The target is a LysR family transcriptional regulator from Psychrobacter.

Target sequence: MSDSYVDLYGQQIDLALRYGAPKDSSLVALPIVLNNRPILCASKEYLNKIDKDIGIPTMPEDLSQHNCLRLGHDEKYLSEWTFEKAGKTKRVAVDGNRRSKDGDVVRRWAVAGKGIALKSQLDIAGDLKAGRLIEVELDGWQVANYPLYLICPERRLIDPLFNAVKEYLIERVEQVLR

Starting antibody Fv, numbered sequentially along each chain: VH: QVQLVQSGAEVKKPGSSVKVSCKASGGTVTELLISWVRQAPGQGLEWMGWIIPSNERINYAQKFQGRVIITADESSNTAYMELNSLKSEDTAVYYCAKITRDEGDKRSRRQVHYLDIWGQGTMVTVSS VL: DIVLTQTPLSLPVSLGDQASISCRSSQSLLNDDGDNVLHWYLQKPGQSPKLLIYKASTRFSGVPDRFSGSGSGTDFTLKISRVEAEDLGVYFCSQSYQSLRATFGAGTKLELK

Co-folded model of the target and the binder:
Amino acid sequence: MSDSYVDLYGQQIDLALRYGAPKDSSLVALPIVLNNRPILCASKEYLNKIDKDIGIPTMPEDLSQHNCLRLGHDEKYLSEWTFEKAGKTKRVAVDGNRRSKDGDVVRRWAVAGKGIALKSQLDIAGDLKAGRLIEVELDGWQVANYPLYLICPERRLIDPLFNAVKEYLIERVEQVLR
Amino acid sequence: QVQLVQSGAEVKKPGSSVKVSCKASGGTVTELLISWVRQAPGQGLEWMGWIIPSNERINYAQKFQGRVIITADESSNTAYMELNSLKSEDTAVYYCAKITRDEGDKRSRRQVHYLDIWGQGTMVTVSS
Amino acid sequence: DIVLTQTPLSLPVSLGDQASISCRSSQSLLNDDGDNVLHWYLQKPGQSPKLLIYKASTRFSGVPDRFSGSGSGTDFTLKISRVEAEDLGVYFCSQSYQSLRATFGAGTKLELK
Repeated sequence: MSDSYVDLYGQQIDLALRYGAPKDSSLVALPIVLNNRPILCASKEYLNKIDKDIGIPTMPEDLSQHNCLRLGHDEKYLSEWTFEKAGKTKRVAVDGNRRSKDGDVVRRWAVAGKGIALKSQLDIAGDLKAGRLIEVELDGWQVANYPLYLICPERRLIDPLFNAVKEYLIERVEQVLR
Repeated sequence: QVQLVQSGAEVKKPGSSVKVSCKASGGTVTELLISWVRQAPGQGLEWMGWIIPSNERINYAQKFQGRVIITADESSNTAYMELNSLKSEDTAVYYCAKITRDEGDKRSRRQVHYLDIWGQGTMVTVSS
Repeated sequence: DIVLTQTPLSLPVSLGDQASISCRSSQSLLNDDGDNVLHWYLQKPGQSPKLLIYKASTRFSGVPDRFSGSGSGTDFTLKISRVEAEDLGVYFCSQSYQSLRATFGAGTKLELK
């Protein structure tokens, strides 16, 4: 499961695993990973191809000229990527010919050399290790932090089973990121 | 070295469409960055859009969004600009032009672009 | 959007005159590398535009040295030291600041008195 909700026990489960704080504050958001900066990534194939034309991106604003593979989950996220450096912020309007609500589809497009993607380290750890994807560095500009939360109703906070699930998720995430 | 040769003049009625071709020679169209610019009689130059075939990126000026379609075809080595729902105000000479990156001496330089090779222009007249 | 304002819109000259054309930008065109992303084009009668000067002051290949560009930030000037008949036409300033989109000034027609 990449950057989508986790639906345990079908429609009977009232918890979800989510990147970013929920817009609606009617639910409780428990941190699983507070320091999670998505990685700007592409395959070597894409970068070698585009380097001959418009060049490899070196600054956030260069992304407006690249085929950006967008995850369709939040209207802001789809059209604008945010970068931070030394307390400064740049918001870049991005566009591209491919968009999906499925983060694994976006990852596969990036691996296939179709463009540049913004993906959590959790989702692409194996691809980074294997060299199928490489990080695109933008002169010290980093993608804005995007924490991972476990979303639940308040009544779940005292449930021993829920707390066991929470601890398990924290441990599994740490193993993947290792 | 690279040359851009456009299709001939066209006379069109309001409400119809025109598709202007821009054939590359001395180079491969899918390795070029192409901009489309028009000029109404006695007027200045107006940017319409660009295409980067290598990464499939296309960008249109907001004024033409929804009416313009810019494409490139590798097999014919030709870029195209199609303008739909023509109005008399669309009477103009339409140019394709090659966007060229100034590389400079340093790898981390900001990218500077200009239009160094232009097609000869295609006059499109829209009259009832 | 970046607006380029050219003055004058018409510049009558005699052959051999010095000519000067101004272009003002609504915002600075100086990028982080210190380059002014402002270009000059000449469109001779019946022809497509041709690049003369890029990055405010650099002559494009094959452009005679009687053409010179200057300026920085928001104010730019194209000068022709001795106007020749082949220089007649419409001069456009153009910007591509942090973009592949080229926008143009309204043009300056250099014509005989």

All structures and binding effects here are computed estimates, untested by experiment.

## Heavy R57E

Q: In the starting design, our first reference, heavy R57 hydrogen-bonds to the target's S64 and H66 backbone, rests against H66, N67 and D95, and forms a salt bridge with D95. Which way does R to E at position 57 push predicted binding?

A: Sharply downward, and no reliable pose emerges. Glutamate cannot donate those hydrogen bonds and probably repels D95.

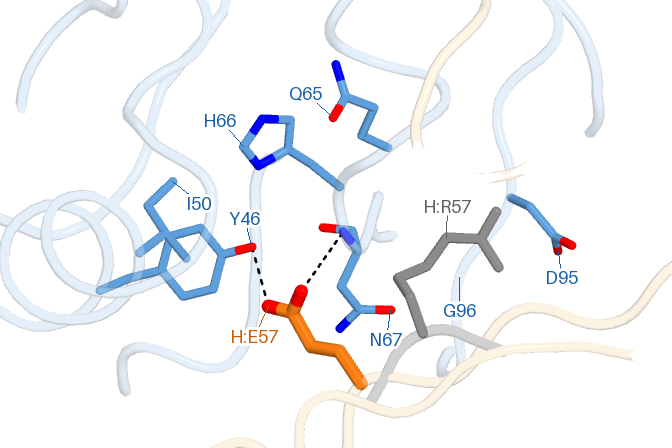
Heavy R57E near target H66, N67 and D95, with the old side chain gray, the new orange and target residues blue. In every panel, a dashed line is a polar contact in that particular model; the description keeps to bonds found in a majority of the models.

## Heavy R110I

Q: Heavy R110 lies against the target's M59 and pairs with its D62. Would you keep or drop R to I at position 110?

A: Drop it; predicted binding suffers badly, and the model cannot settle on a pose. A branched, nonpolar side chain may be unwelcome at this acidic edge.

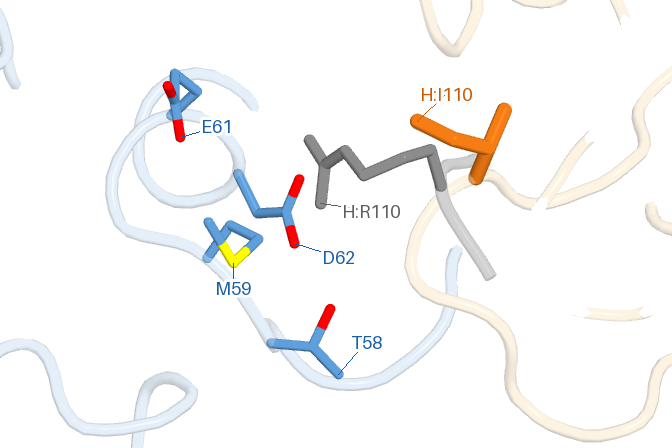
Heavy R110I near target M59 and D62.

## Light L100S

Q: Light L100 sits against the target's Q65. Could L to S at position 100 weaken the interaction?

A: Yes, a weaker interaction is predicted. Serine only grazes Q65, probably being too small to cover it. Elsewhere, heavy S54 gains contacts, but heavy L33 leaves target I54 and heavy R57 loses its salt bridge.

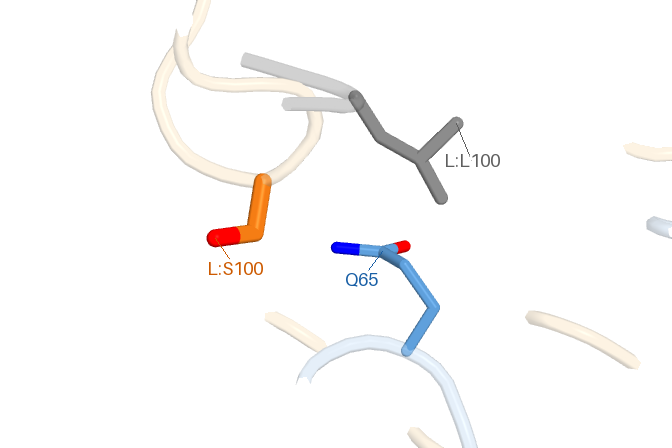
Light L100S beside target Q65.

## Light Q98Y

Q: Light Q98 just brushes the target's E61. Does Q to Y at position 98 weaken modelled binding?

A: Yes, it does. Yet tyrosine packs against E61, and light L100 gains a backbone hydrogen bond to target Q65. These added contacts leave the decline unexplained.

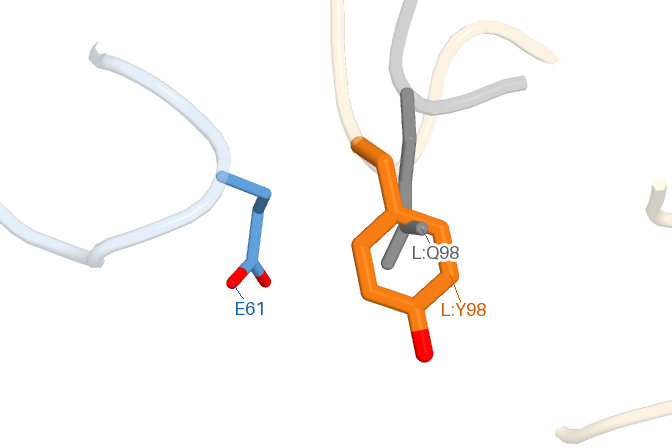
Light Q98Y beside target E61.

## Heavy Q111N

Q: Heavy Q111 hydrogen-bonds to the backbone of target I54. Would Q to N at position 111 strengthen the binder's grip?

A: Yes, predicted binding strengthens, and this mutant becomes the reference. Asparagine nestles against target G55 and bonds to the I56 backbone. Heavy H113 takes over the I54 bond and heavy R101 reaches G55, although light D32 nears the like-charged target D139. The shorter amide seems to fit this loop more closely.

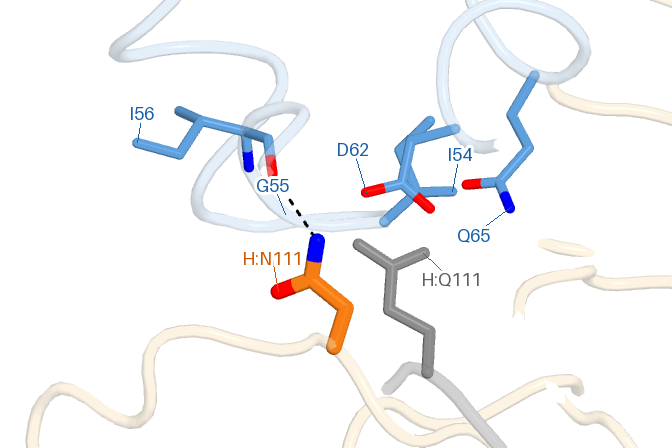
Heavy Q111N near target I54, G55 and I56.

## Heavy N55I

Q: Heavy N55 hydrogen-bonds to the backbone of target Q65. Is N to I at position 55 expected to increase affinity?

A: Yes, an increase is expected, and the reference now carries both replacements. Isoleucine contacts target Y46, I50, I54, H66 and N67, while heavy R101 and H113 add backbone bonds nearby. Covering this partly hydrophobic patch apparently outweighs the lost polar contacts, including those from heavy S54 to target D53 and heavy R57 to target D95.

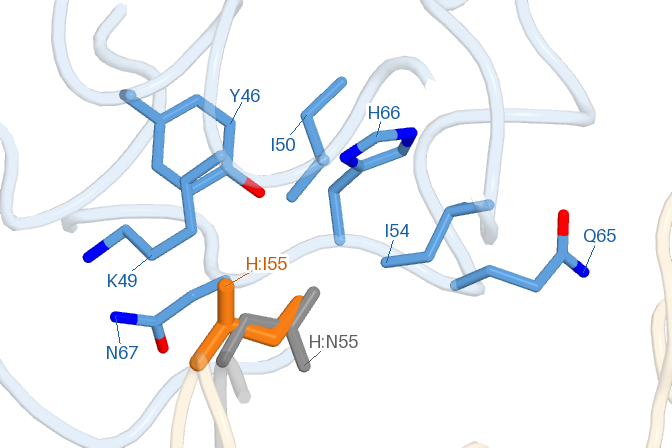
Heavy N55I among target Y46, I50, I54, H66 and N67.

## Heavy H113F

Q: Heavy H113 hydrogen-bonds to the backbone of target D53 and I54. In which direction does H to F at position 113 move predicted binding?

A: Hardly anywhere, so the reference stands. Phenylalanine packs against I54, and heavy N111 picks up the bond to its backbone. Gains and losses seem to cancel.

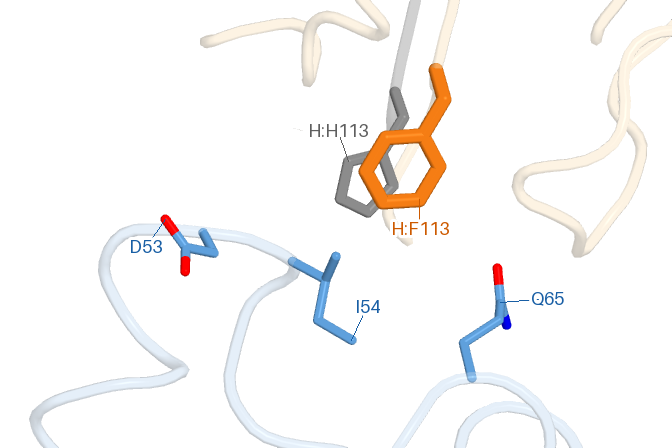
Heavy H113F near target D53 and I54.

## Heavy R101F

Q: Heavy R101 forms a salt bridge with target D51, bonds to the D51 and K52 backbone, and touches D53 and G55. Would you keep or drop R to F at position 101?

A: Drop it; predicted binding falls steeply, with no trustworthy pose. Phenylalanine has neither the charge nor the hydrogen-bond donors this acidic stretch appears to need.

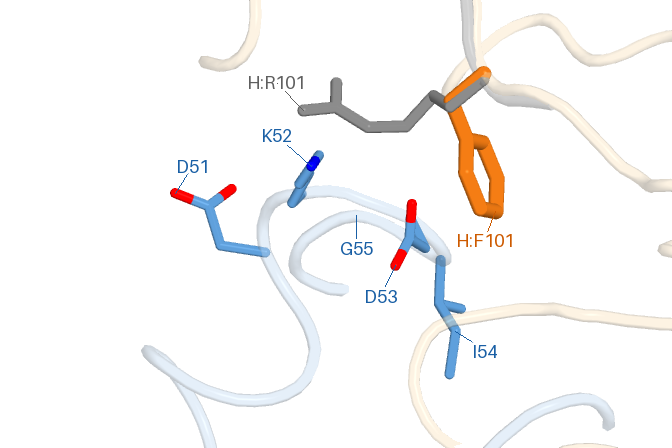
Heavy R101F overlaid on the reference pose, near target D51, K52, D53 and G55.

## Heavy R57I

Q: Heavy R57 now lacks its salt bridge but retains its packing and its bonds to the target's S64 and H66 backbone. Could R to I at position 57 weaken the interaction?

A: Yes, severely, by prediction, and no convincing pose remains. Since a neutral side chain also fares badly, arginine's reach and hydrogen bonding probably matter beyond its charge.

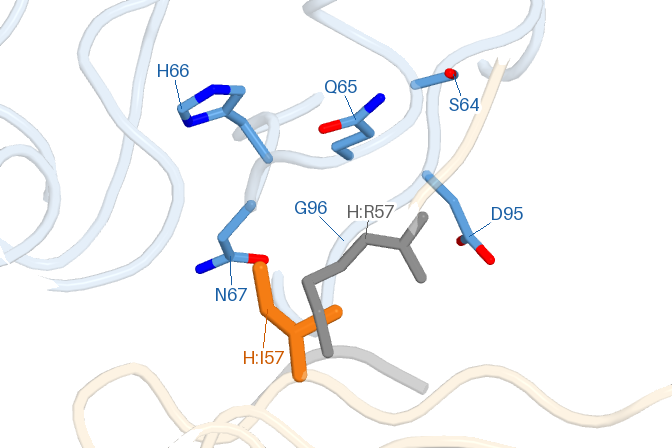
Heavy R57I near target S64, H66, N67 and D95.

## Heavy L33F

Q: Heavy L33 rests against target D53 and I54. Does L to F at position 33 weaken modelled binding?

A: Yes, greatly. Phenylalanine touches the same two residues and little shifts elsewhere, so the contacts do not explain the drop. The ring may be too bulky.

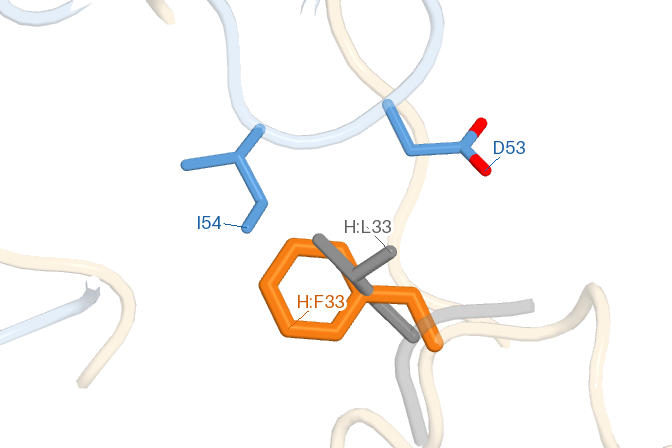
Heavy L33F beside target D53 and I54.

## Heavy L33V

Q: The reference still has heavy L33 against target D53 and I54. Would L to V at position 33 strengthen the grip?

A: Yes, predicted binding improves, making this mutant the reference. Valine keeps both contacts. Heavy R101 and light L100 now reach target I54, and heavy S54 regains its bond to D53, although heavy I55 and R101 give up some contacts. A smaller side chain plausibly lets its neighbors settle around the target.

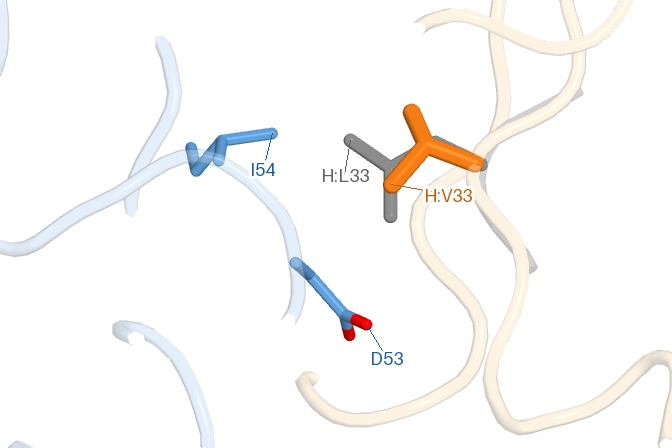
Heavy L33V beside target D53 and I54.

## Heavy S54D

Q: Heavy S54 touches target K49 and hydrogen-bonds to D53. Is S to D at position 54 expected to increase affinity?

A: No; little change is expected, and serine stays. Aspartate contacts both residues without the hydrogen bond. Attraction to K49 may offset repulsion from D53.

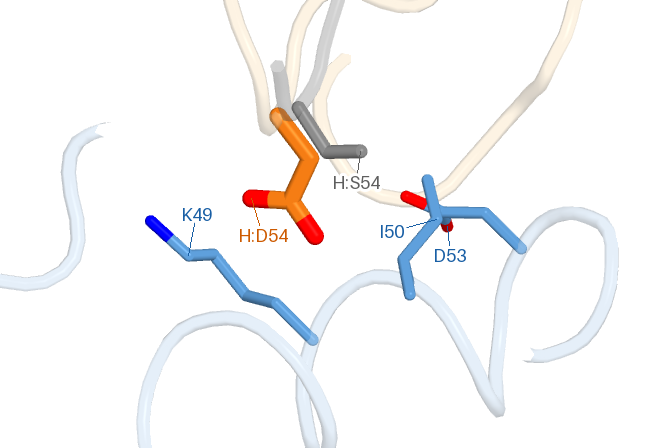
Heavy S54D near target K49 and D53.

## Heavy R110Q

Q: Heavy R110 still lies against target M59 but no longer pairs with D62. Which way does R to Q at position 110 push predicted binding?

A: It stays put, as does the reference. Glutamine keeps the M59 contact, and heavy N111 gains a hydrogen bond to D62. Set beside the isoleucine mutant, made on an earlier reference, this suggests that length and polarity matter more than charge.

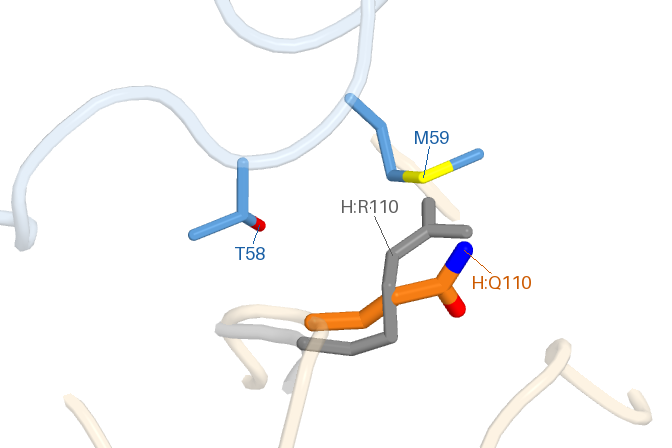
Heavy R110Q near target T58 and M59.

## Heavy I52V

Q: Heavy I52 packs against target I54. Would you keep or drop I to V at position 52?

A: Either would do; predicted binding scarcely shifts, and the reference retains isoleucine. Valine still reaches I54, so the extra carbon seems dispensable.

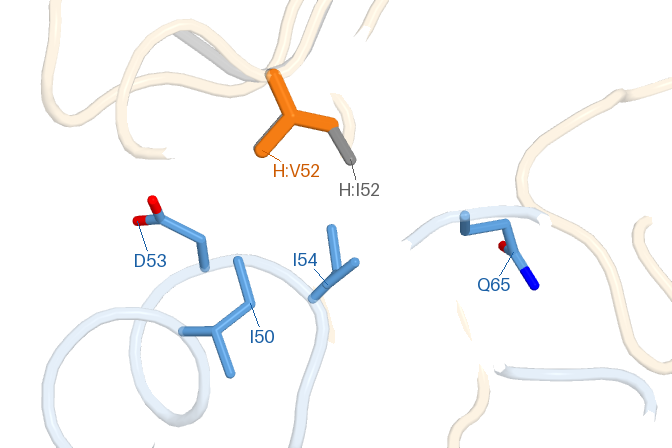
Heavy I52V near target I50 and I54.

## Light V37H

Q: Light V37 has no lasting contact with the target. Could V to H at position 37 weaken the interaction?

A: Unlikely; predicted binding stays similar, and valine remains. Histidine makes no consistent contact either, which probably explains the indifference, though light L100 loses its backbone bond to target Q65.

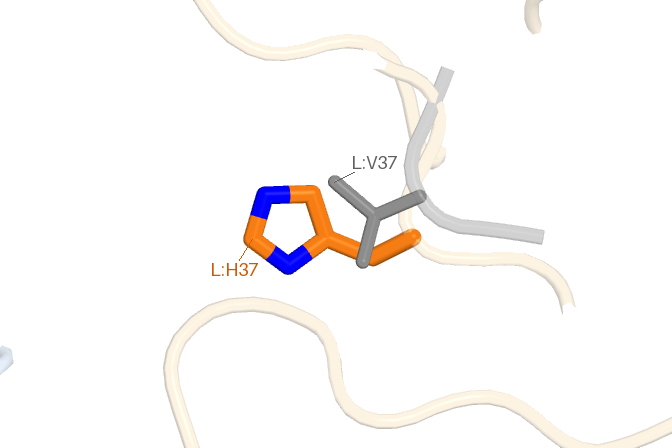
Light V37H, with no target residue close enough to show.

## What this target wants

The best design carries heavy Q111N, N55I and L33V. It is predicted to bind far better than the start, with a confidently modelled interface.

Final sequence: VH: QVQLVQSGAEVKKPGSSVKVSCKASGGTVTELVISWVRQAPGQGLEWMGWIIPSIERINYAQKFQGRVIITADESSNTAYMELNSLKSEDTAVYYCAKITRDEGDKRSRRNVHYLDIWGQGTMVTVSS VL: DIVLTQTPLSLPVSLGDQASISCRSSQSLLNDDGDNVLHWYLQKPGQSPKLLIYKASTRFSGVPDRFSGSGSGTDFTLKISRVEAEDLGVYFCSQSYQSLRATFGAGTKLELK

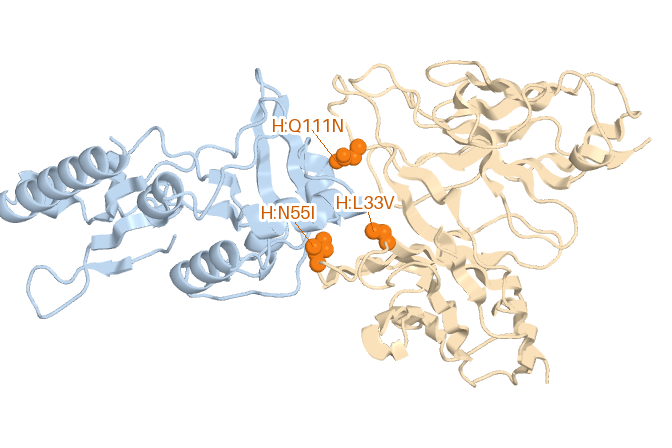
The final complex, with the target pale blue, the binder pale orange and the replaced side chains as orange spheres.

The predictions favor two arginine anchors: heavy R57 at the target's S64 and H66 backbone, and heavy R101 at its acidic D51. They also favor compact hydrophobic side chains, with heavy V33 and I52 against target I54, heavy I55 against Y46 and I50, and light L100 covering Q65. A short amide at heavy 111 suits the target's G55 and I56 loop, and a long polar side chain at heavy 110 suits M59.

Heavy 52, 54 and 113 and light 37 tolerate the replacements tried. The predictions argue against removing either anchor, placing aromatic rings at heavy 33 or light 98, putting isoleucine at heavy 110, or shrinking light 100 to serine.